Scientist: The target is a protein from an uncultured Intestinimonas species that contains the C-terminal domain of the sporulation initiation factor Spo0A.

Its sequence is: MPMKMSHIEDELRAIGVTPRYRGYAQAALAIELVLEDNTRLCGIMKEVYWEVADLCGCSRYAVERNLRTISHRAWRAAPERLREIAGYPMSASPTASELIAILALYIRRQDAVLSPAAPAAPG

The starting nanobody, numbered sequentially along its chain, is: QVQLQESGGGLVQAGGSLRLSCAASGNISRINYIGWYRQAPGKEREFVAGIFGTLTEYADSVKGRFTISRDNAKNTVYLQMNSLKPEDTAVYYCAAKEMRRTKRYWGQGTQVTVSS

Predicted structure:
């Protein structure tokens, strides 16, 4: 059951980001990659961008550009929602990496409340 | 291991349609990405379309003409190709991977030829 991706898409929609925008799938994939590995939140975003680029058949620079556009769109559409989920004051559009981190951390907090410490299936 | 079998290629006139299939078998429980790539003679392989869960992505050159879809019950991914052009002529490959792992599994390819 891909509940994680469903949550990612719900949160993107809540900030005005829908599948019509170039980079929507790239943003969703970037968030999923960060959710799978917490160390990526510490600023190894180029590794995330390279993997998204590889999956989507484009350059890392195109991914970064597309995600920057997504960030500006979200800021224009839902700045108060962005401040709410970030949990800190914001006076301007987040960077692409900030947006991904904001959403990933928020979704992780929600998943922890809803599915506390679900055990890993034995191998 | 993971085995991929493409089918559905062939010869078609420009403007026509084909539907490619990529059937996956073997140890596929962790596969969460399947994509289509194509390679014309003398050219590098290029991305065509990919599916990851409910998300889809398309190369700009095929967007609006090609549709990727998945039948989880059959472990099969489809590429519906409409409004075909001679420049779509290539060998089409499907590839599968577990996200976050570098290993990709490749099919053997299926030839698509679009005549004018």
């Amino acid at each position: 059951m891909p509940m994680k991706m469903s949550h990612i898409e719900d949160e993107l929609r809540a900030i005005g980001v829908t599948p019509r925008y170039r980079g929507y799938a790239q943003a969703a994939l970037a968030i999923e990659l960060v959710l799978e590995d917490n160390t990526r939140l510490c600023g190894i975003m180029k590794e995330v961008y390279w993997e998204v680029a590889d999956l989507c058949g484009c350059s890392r620079y195109a991914v970064e550009r597309n995600l920057r556009t997504i960030s500006h769109r979200a800021w224009r559409a839902a700045p108060e929602r962005l401040r709410e989920i970030a949990g800190y004051p914001m006076s301007a559009s987040p960077t692409a990496s900030e947006l991904i981190a904001i959403l990933a951390l928020y979704i992780r907090r929600q998943d922890a409340v809803l599915s506390p410490a679900a055990p890993a299936a034995p191998g | 291991q993971v085995q991929l079998q493409e089918s559905g290629g062939g010869l078609v006139q420009a403007g026509g349609s084909l539907r490619l299939s990529c059937a996956a078998s073997g140890n596929i429980s962790r596969i969460n990405y399947i994509g289509w790539y194509r390679q014309a003679p003398g050219k590098e392989r290029e991305f065509v379309a990919g599916i990851f869960g409910t998300l889809t992505e398309y190369a700009d050159s095929v967007k609006g003409r090609f549709t990727i879809s998945r039948d989880n019950a059959k472990n099969t991914v489809y590429l519906q190709m409409n409004s075909l052009k001679p420049e779509d002529t290539a060998v089409y490959y499907c590839a599968a991977k577990e996200m976050r792992r570098t290993k990709r599994y490749w099919g053997q390819g299926t030839q698509v030829t679009v005549s004018s």

What is the site like?

Colleague: It is mostly helical, with leucines and alanines among many acidic side chains and a few arginines. All structures and binding outcomes here are computed predictions, not measured results.

Scientist: What do Ser29Lys in the binder's CDR1 and Thr102Arg in CDR3 do together?

Colleague: The design ranks better and becomes the incumbent. Position 29 makes no lasting contact either way, while Arg102 grazes target Glu47 and Glu51, which threonine does not. Positive charge may suit those acids, but the swaps are not separated. Elsewhere, binder Asn32 gains a hydrogen bond to target Glu32, and binder Asp60 loses its salt bridge to target Arg22.

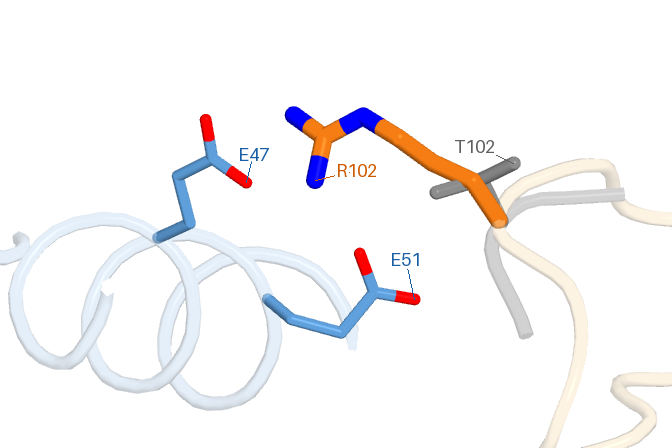
Thr102Arg near target Glu47 and Glu51, with the old binder overlaid on the new pose, the old side chain gray, the new one orange and target residues blue. These views use one predicted model apiece and draw its polar contacts as dashes; the text counts only contacts that most of the models share.

Scientist: And Asn32His, in CDR1?

Colleague: It ranks far worse. Asparagine hydrogen-bonds to target Glu32, whereas histidine leaves no reliable placement for the binder. Histidine can form hydrogen bonds too, so size or geometry may matter.

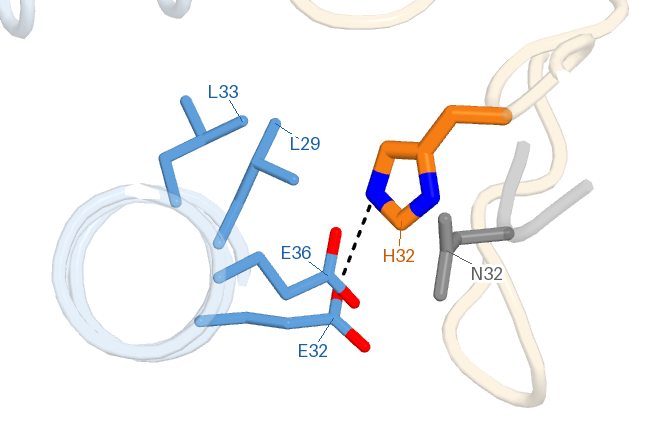
Asn32His with target Leu29, Glu32, Leu33 and Glu36.

Scientist: What about Arg100Asp in CDR3?

Colleague: The calculation disfavors it. A salt bridge with target Glu36 gives way to two neighboring negative charges, which probably repel. Binder Met99 also loses contact with target Glu32 and Leu55.

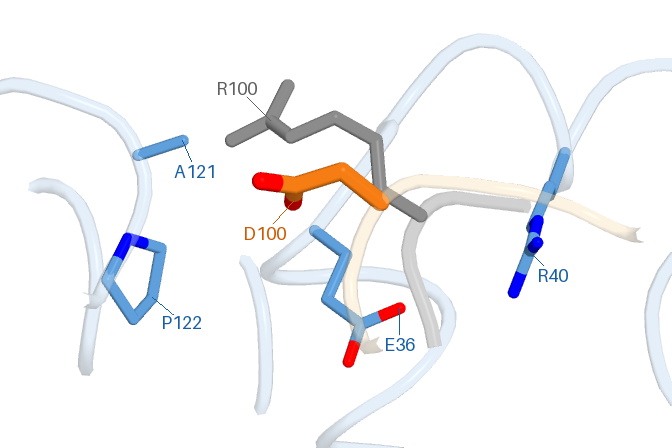
Arg100Asp with target Glu36 and Arg40.

Scientist: How does Tyr33Phe fare, in CDR1?

Colleague: It ranks far worse than the incumbent. Tyrosine rests against target Leu55 and hydrogen-bonds to its backbone. With phenylalanine, the docking is uncertain. Only the hydroxyl is removed, which suggests that bond is an anchor.

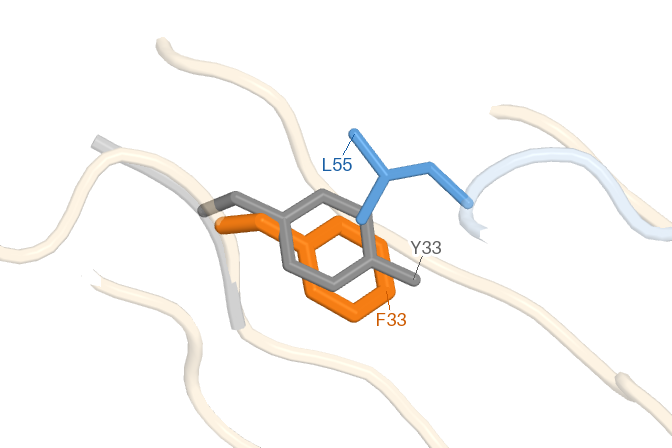
Tyr33Phe beside target Leu55.

Scientist: What happens with Arg104Pro in CDR3?

Colleague: That design ranks far worse. Arginine forms a salt bridge with target Asp54, and the proline version has no dependable binding mode. Proline removes the charge and constrains the backbone, and either could contribute.

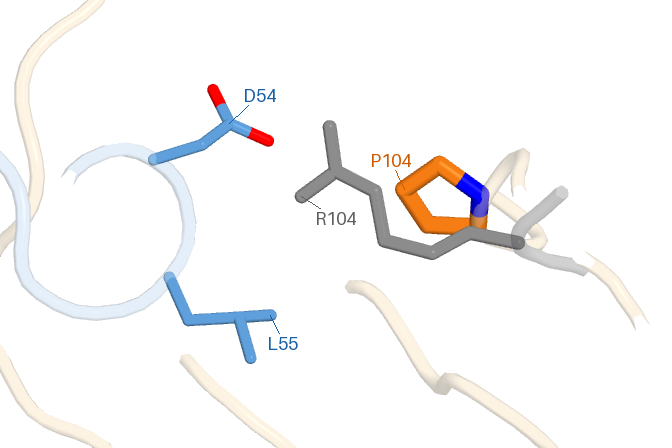
Arg104Pro with target Asp54 and Leu55.

Scientist: Suppose Tyr33Phe comes with Met99Glu in CDR3?

Colleague: The pair is strongly disfavored, and no convincing complex emerges. Methionine lies against target Leu29, Glu32, Leu33, Glu36 and Leu55, with a backbone hydrogen bond to Arg40. Glutamate seems ill suited to those leucines and acids, but Tyr33Phe alone is already strongly disfavored, so the second swap's effect is unknown.

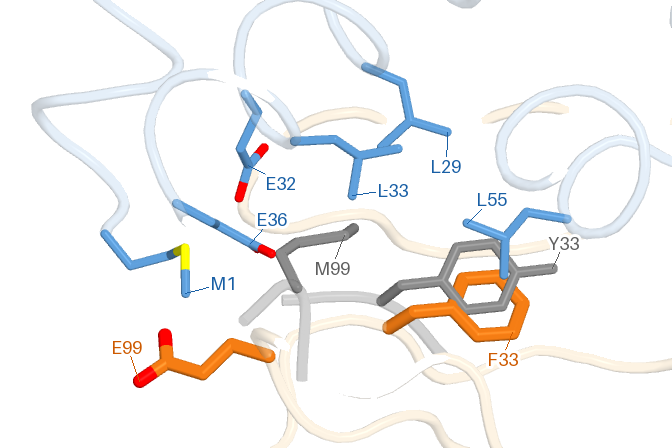
Met99Glu and Tyr33Phe with target Leu29, Glu32, Leu33, Glu36 and Leu55.

Scientist: And the binder's own Leu55Ile, in CDR2?

Colleague: The calculation favors it, making this the incumbent. Isoleucine keeps leucine's contacts with target Tyr24 and Ala25 and adds Glu9. Its different branching may fit this surface more snugly, although binder Glu57 loses touch with target Cys56.

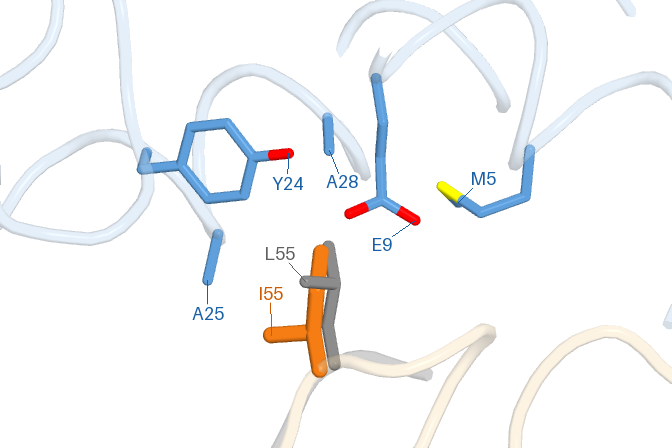
Leu55Ile with target Glu9, Tyr24 and Ala25.

Scientist: What does Thr54Lys do next door?

Colleague: It ranks far worse. Threonine hydrogen-bonds to target Glu9, while lysine leaves the binder's position unresolved. Lysine could in principle pair with that acid, so a short hydrogen-bond donor may matter more here than opposite charge.

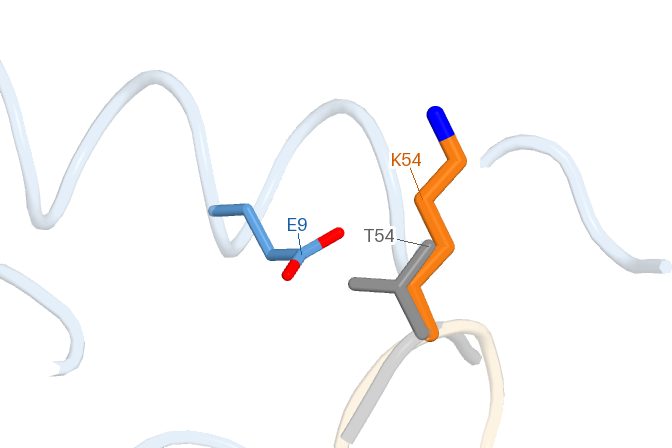
Thr54Lys beside target Glu9.

Scientist: How about Tyr33Arg?

Colleague: The calculation strongly disfavors it. Arginine touches target Leu29 and Leu55 and forms salt bridges with Glu32 and Glu36, but tyrosine's bond to the Leu55 backbone is gone. Binder Asn32 shifts its bond from target Glu32 to Glu36, and framework Tyr37 loses one to the backbone of target Asp54. The new bridges apparently cannot replace that network.

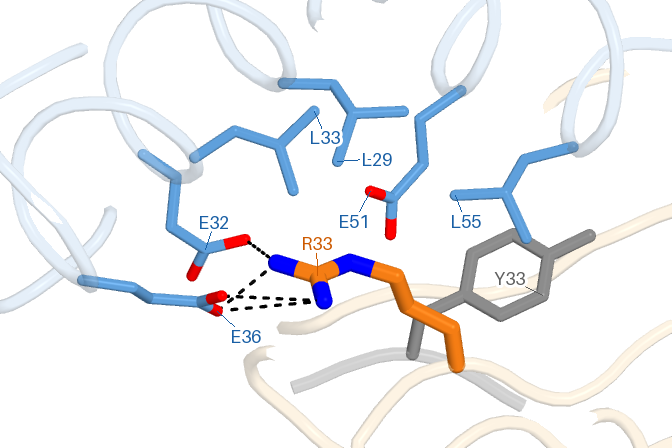
Tyr33Arg with target Leu29, Glu32, Glu36 and Leu55.

Scientist: And Asn32Val?

Colleague: This design ranks far worse. Asparagine sits against target Glu32 and hydrogen-bonds to it, while valine only brushes Glu36. Binder Met99 also loses target Glu32 and Leu33. A nonpolar side chain probably serves these acids poorly.

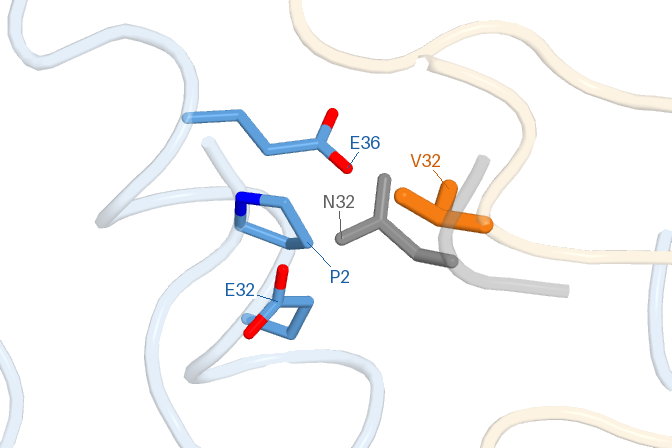
Asn32Val with target Glu32 and Glu36.

Scientist: What comes of Arg102Gly?

Colleague: It ranks worse. In the incumbent, arginine forms a salt bridge with target Glu47, despite lying near the positive Arg40. Glycine has only a glancing contact with Arg40, so the bridge seems to outweigh the repulsion.

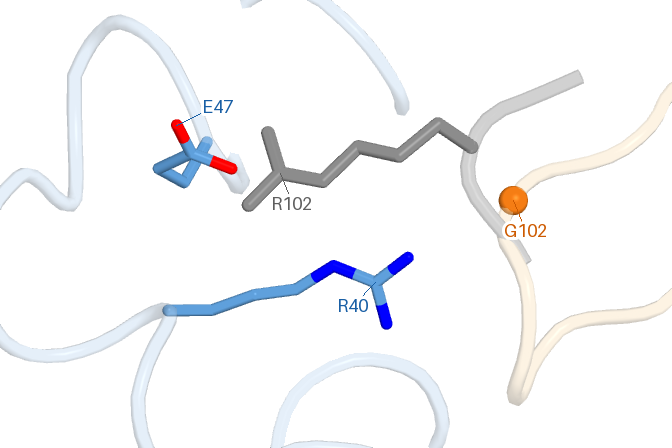
Arg102Gly with target Arg40 and Glu47.

Scientist: And Gly53Asp, in CDR2?

Colleague: It is strongly disfavored, and the binder docks differently. Glycine skims target Met5, while aspartate skims Trp50 instead. These faint contacts do not explain the result, though the loop may need glycine's smallness or flexibility.

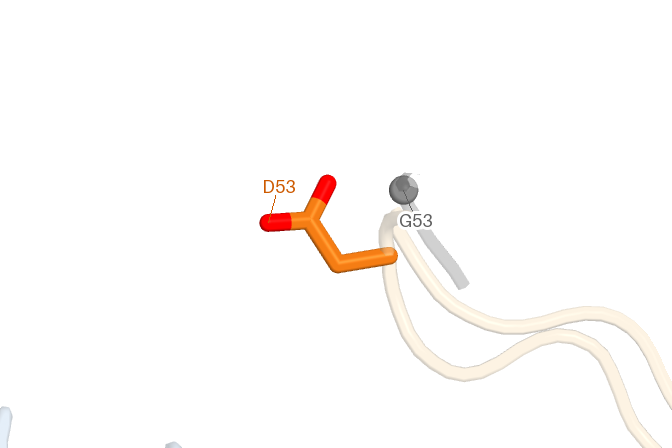
Gly53Asp, with the old binder overlaid on the new pose and no target residue near enough to draw.

Scientist: What about Lys97Tyr in CDR3?

Colleague: It ranks better and takes over as the incumbent. Lysine forms a salt bridge with target Glu51 and touches Leu55, but sits near Arg40. Tyrosine hydrogen-bonds to Glu51 and keeps the Leu55 contact, plausibly relieving repulsion by being neutral. Binder Asn32 also gains a bond to target Glu36, and binder Tyr37 moves its bond to the backbone of target Leu55.

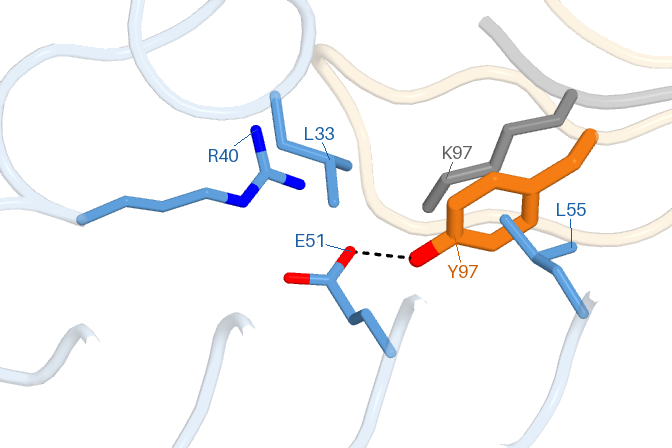
Lys97Tyr with target Arg40, Glu51 and Leu55.

Scientist: How does Arg104Val compare?

Colleague: It ranks far worse. Valine cannot make the salt bridge to target Asp54, and the complex becomes uncertain. Since valine lacks proline's ring, losing arginine looks like the shared cause.

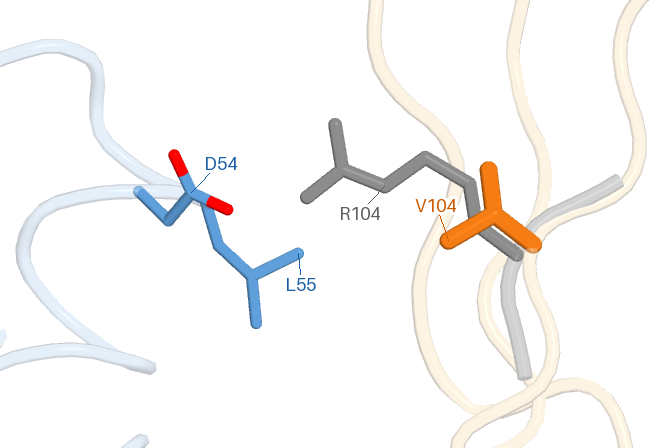
Arg104Val with target Asp54 and Leu55.

Scientist: And Arg102Asn?

Colleague: The calculation disfavors it. Arginine lies against target Arg40 and bridges to Glu47, while asparagine just grazes Arg40 and Glu51. As with glycine, the missing reach and charge are the likely cost.

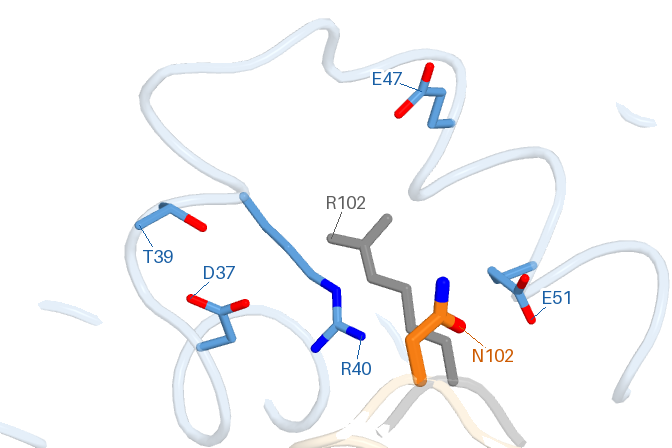
Arg102Asn with target Arg40, Glu47 and Glu51.

Scientist: What about Asn32Leu together with Arg104Ser?

Colleague: The design ranks far worse, with no trustworthy placement. It gives up asparagine's bonds to target Glu32 and Glu36 and arginine's bridge to Asp54. Both positions are sensitive to other swaps, but their shares here cannot be separated.

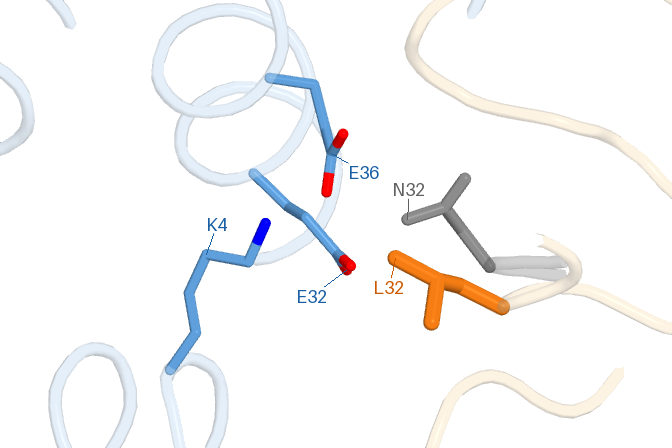
Asn32Leu near target Glu32 and Glu36, with the variant overlaid on the earlier design's pose.

Scientist: Which design is best overall?

Colleague: The incumbent carrying Ser29Lys, Leu55Ile, Lys97Tyr and Thr102Arg. It ranks far better than the start, and its interface is confidently predicted.

Its sequence is: QVQLQESGGGLVQAGGSLRLSCAASGNIKRINYIGWYRQAPGKEREFVAGIFGTITEYADSVKGRFTISRDNAKNTVYLQMNSLKPEDTAVYYCAAYEMRRRKRYWGQGTQVTVSS

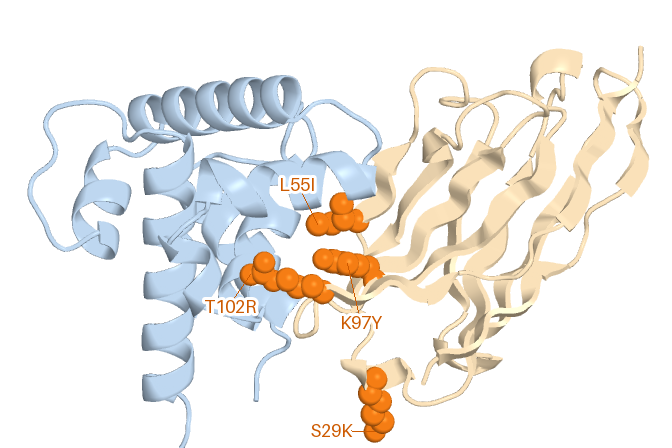
The final complex, with the target pale blue, the binder pale orange and side chains that differ from the start as orange spheres.

Scientist: So what does this target want from a binder?

Colleague: The predictions favor precise hydrogen bonds around a hydrophobic patch. Binder Tyr33 bonds to the backbone of target Leu55, and binder Tyr97 touches that leucine while bonding to Glu51. Short polar side chains suit binder positions 32 and 54: asparagine for target Glu32 and Glu36, and threonine for Glu9.

Binder Ile55 is preferred to leucine against target Tyr24 and Ala25. Binder Phe47, Phe52 and Met99 add nonpolar contact, though none is tested alone. Arginines at binder positions 100, 102 and 104 pair with target Glu36, Glu47 and Asp54, respectively.

The predictions argue against replacing those arginines, removing the hydroxyl from binder Tyr33, or putting aspartate at binder position 53. Positive charge is no general remedy on this acidic surface: lysine at binder position 54 and arginine at 33 both rank far worse, and at 97 a neutral tyrosine ranks better than lysine.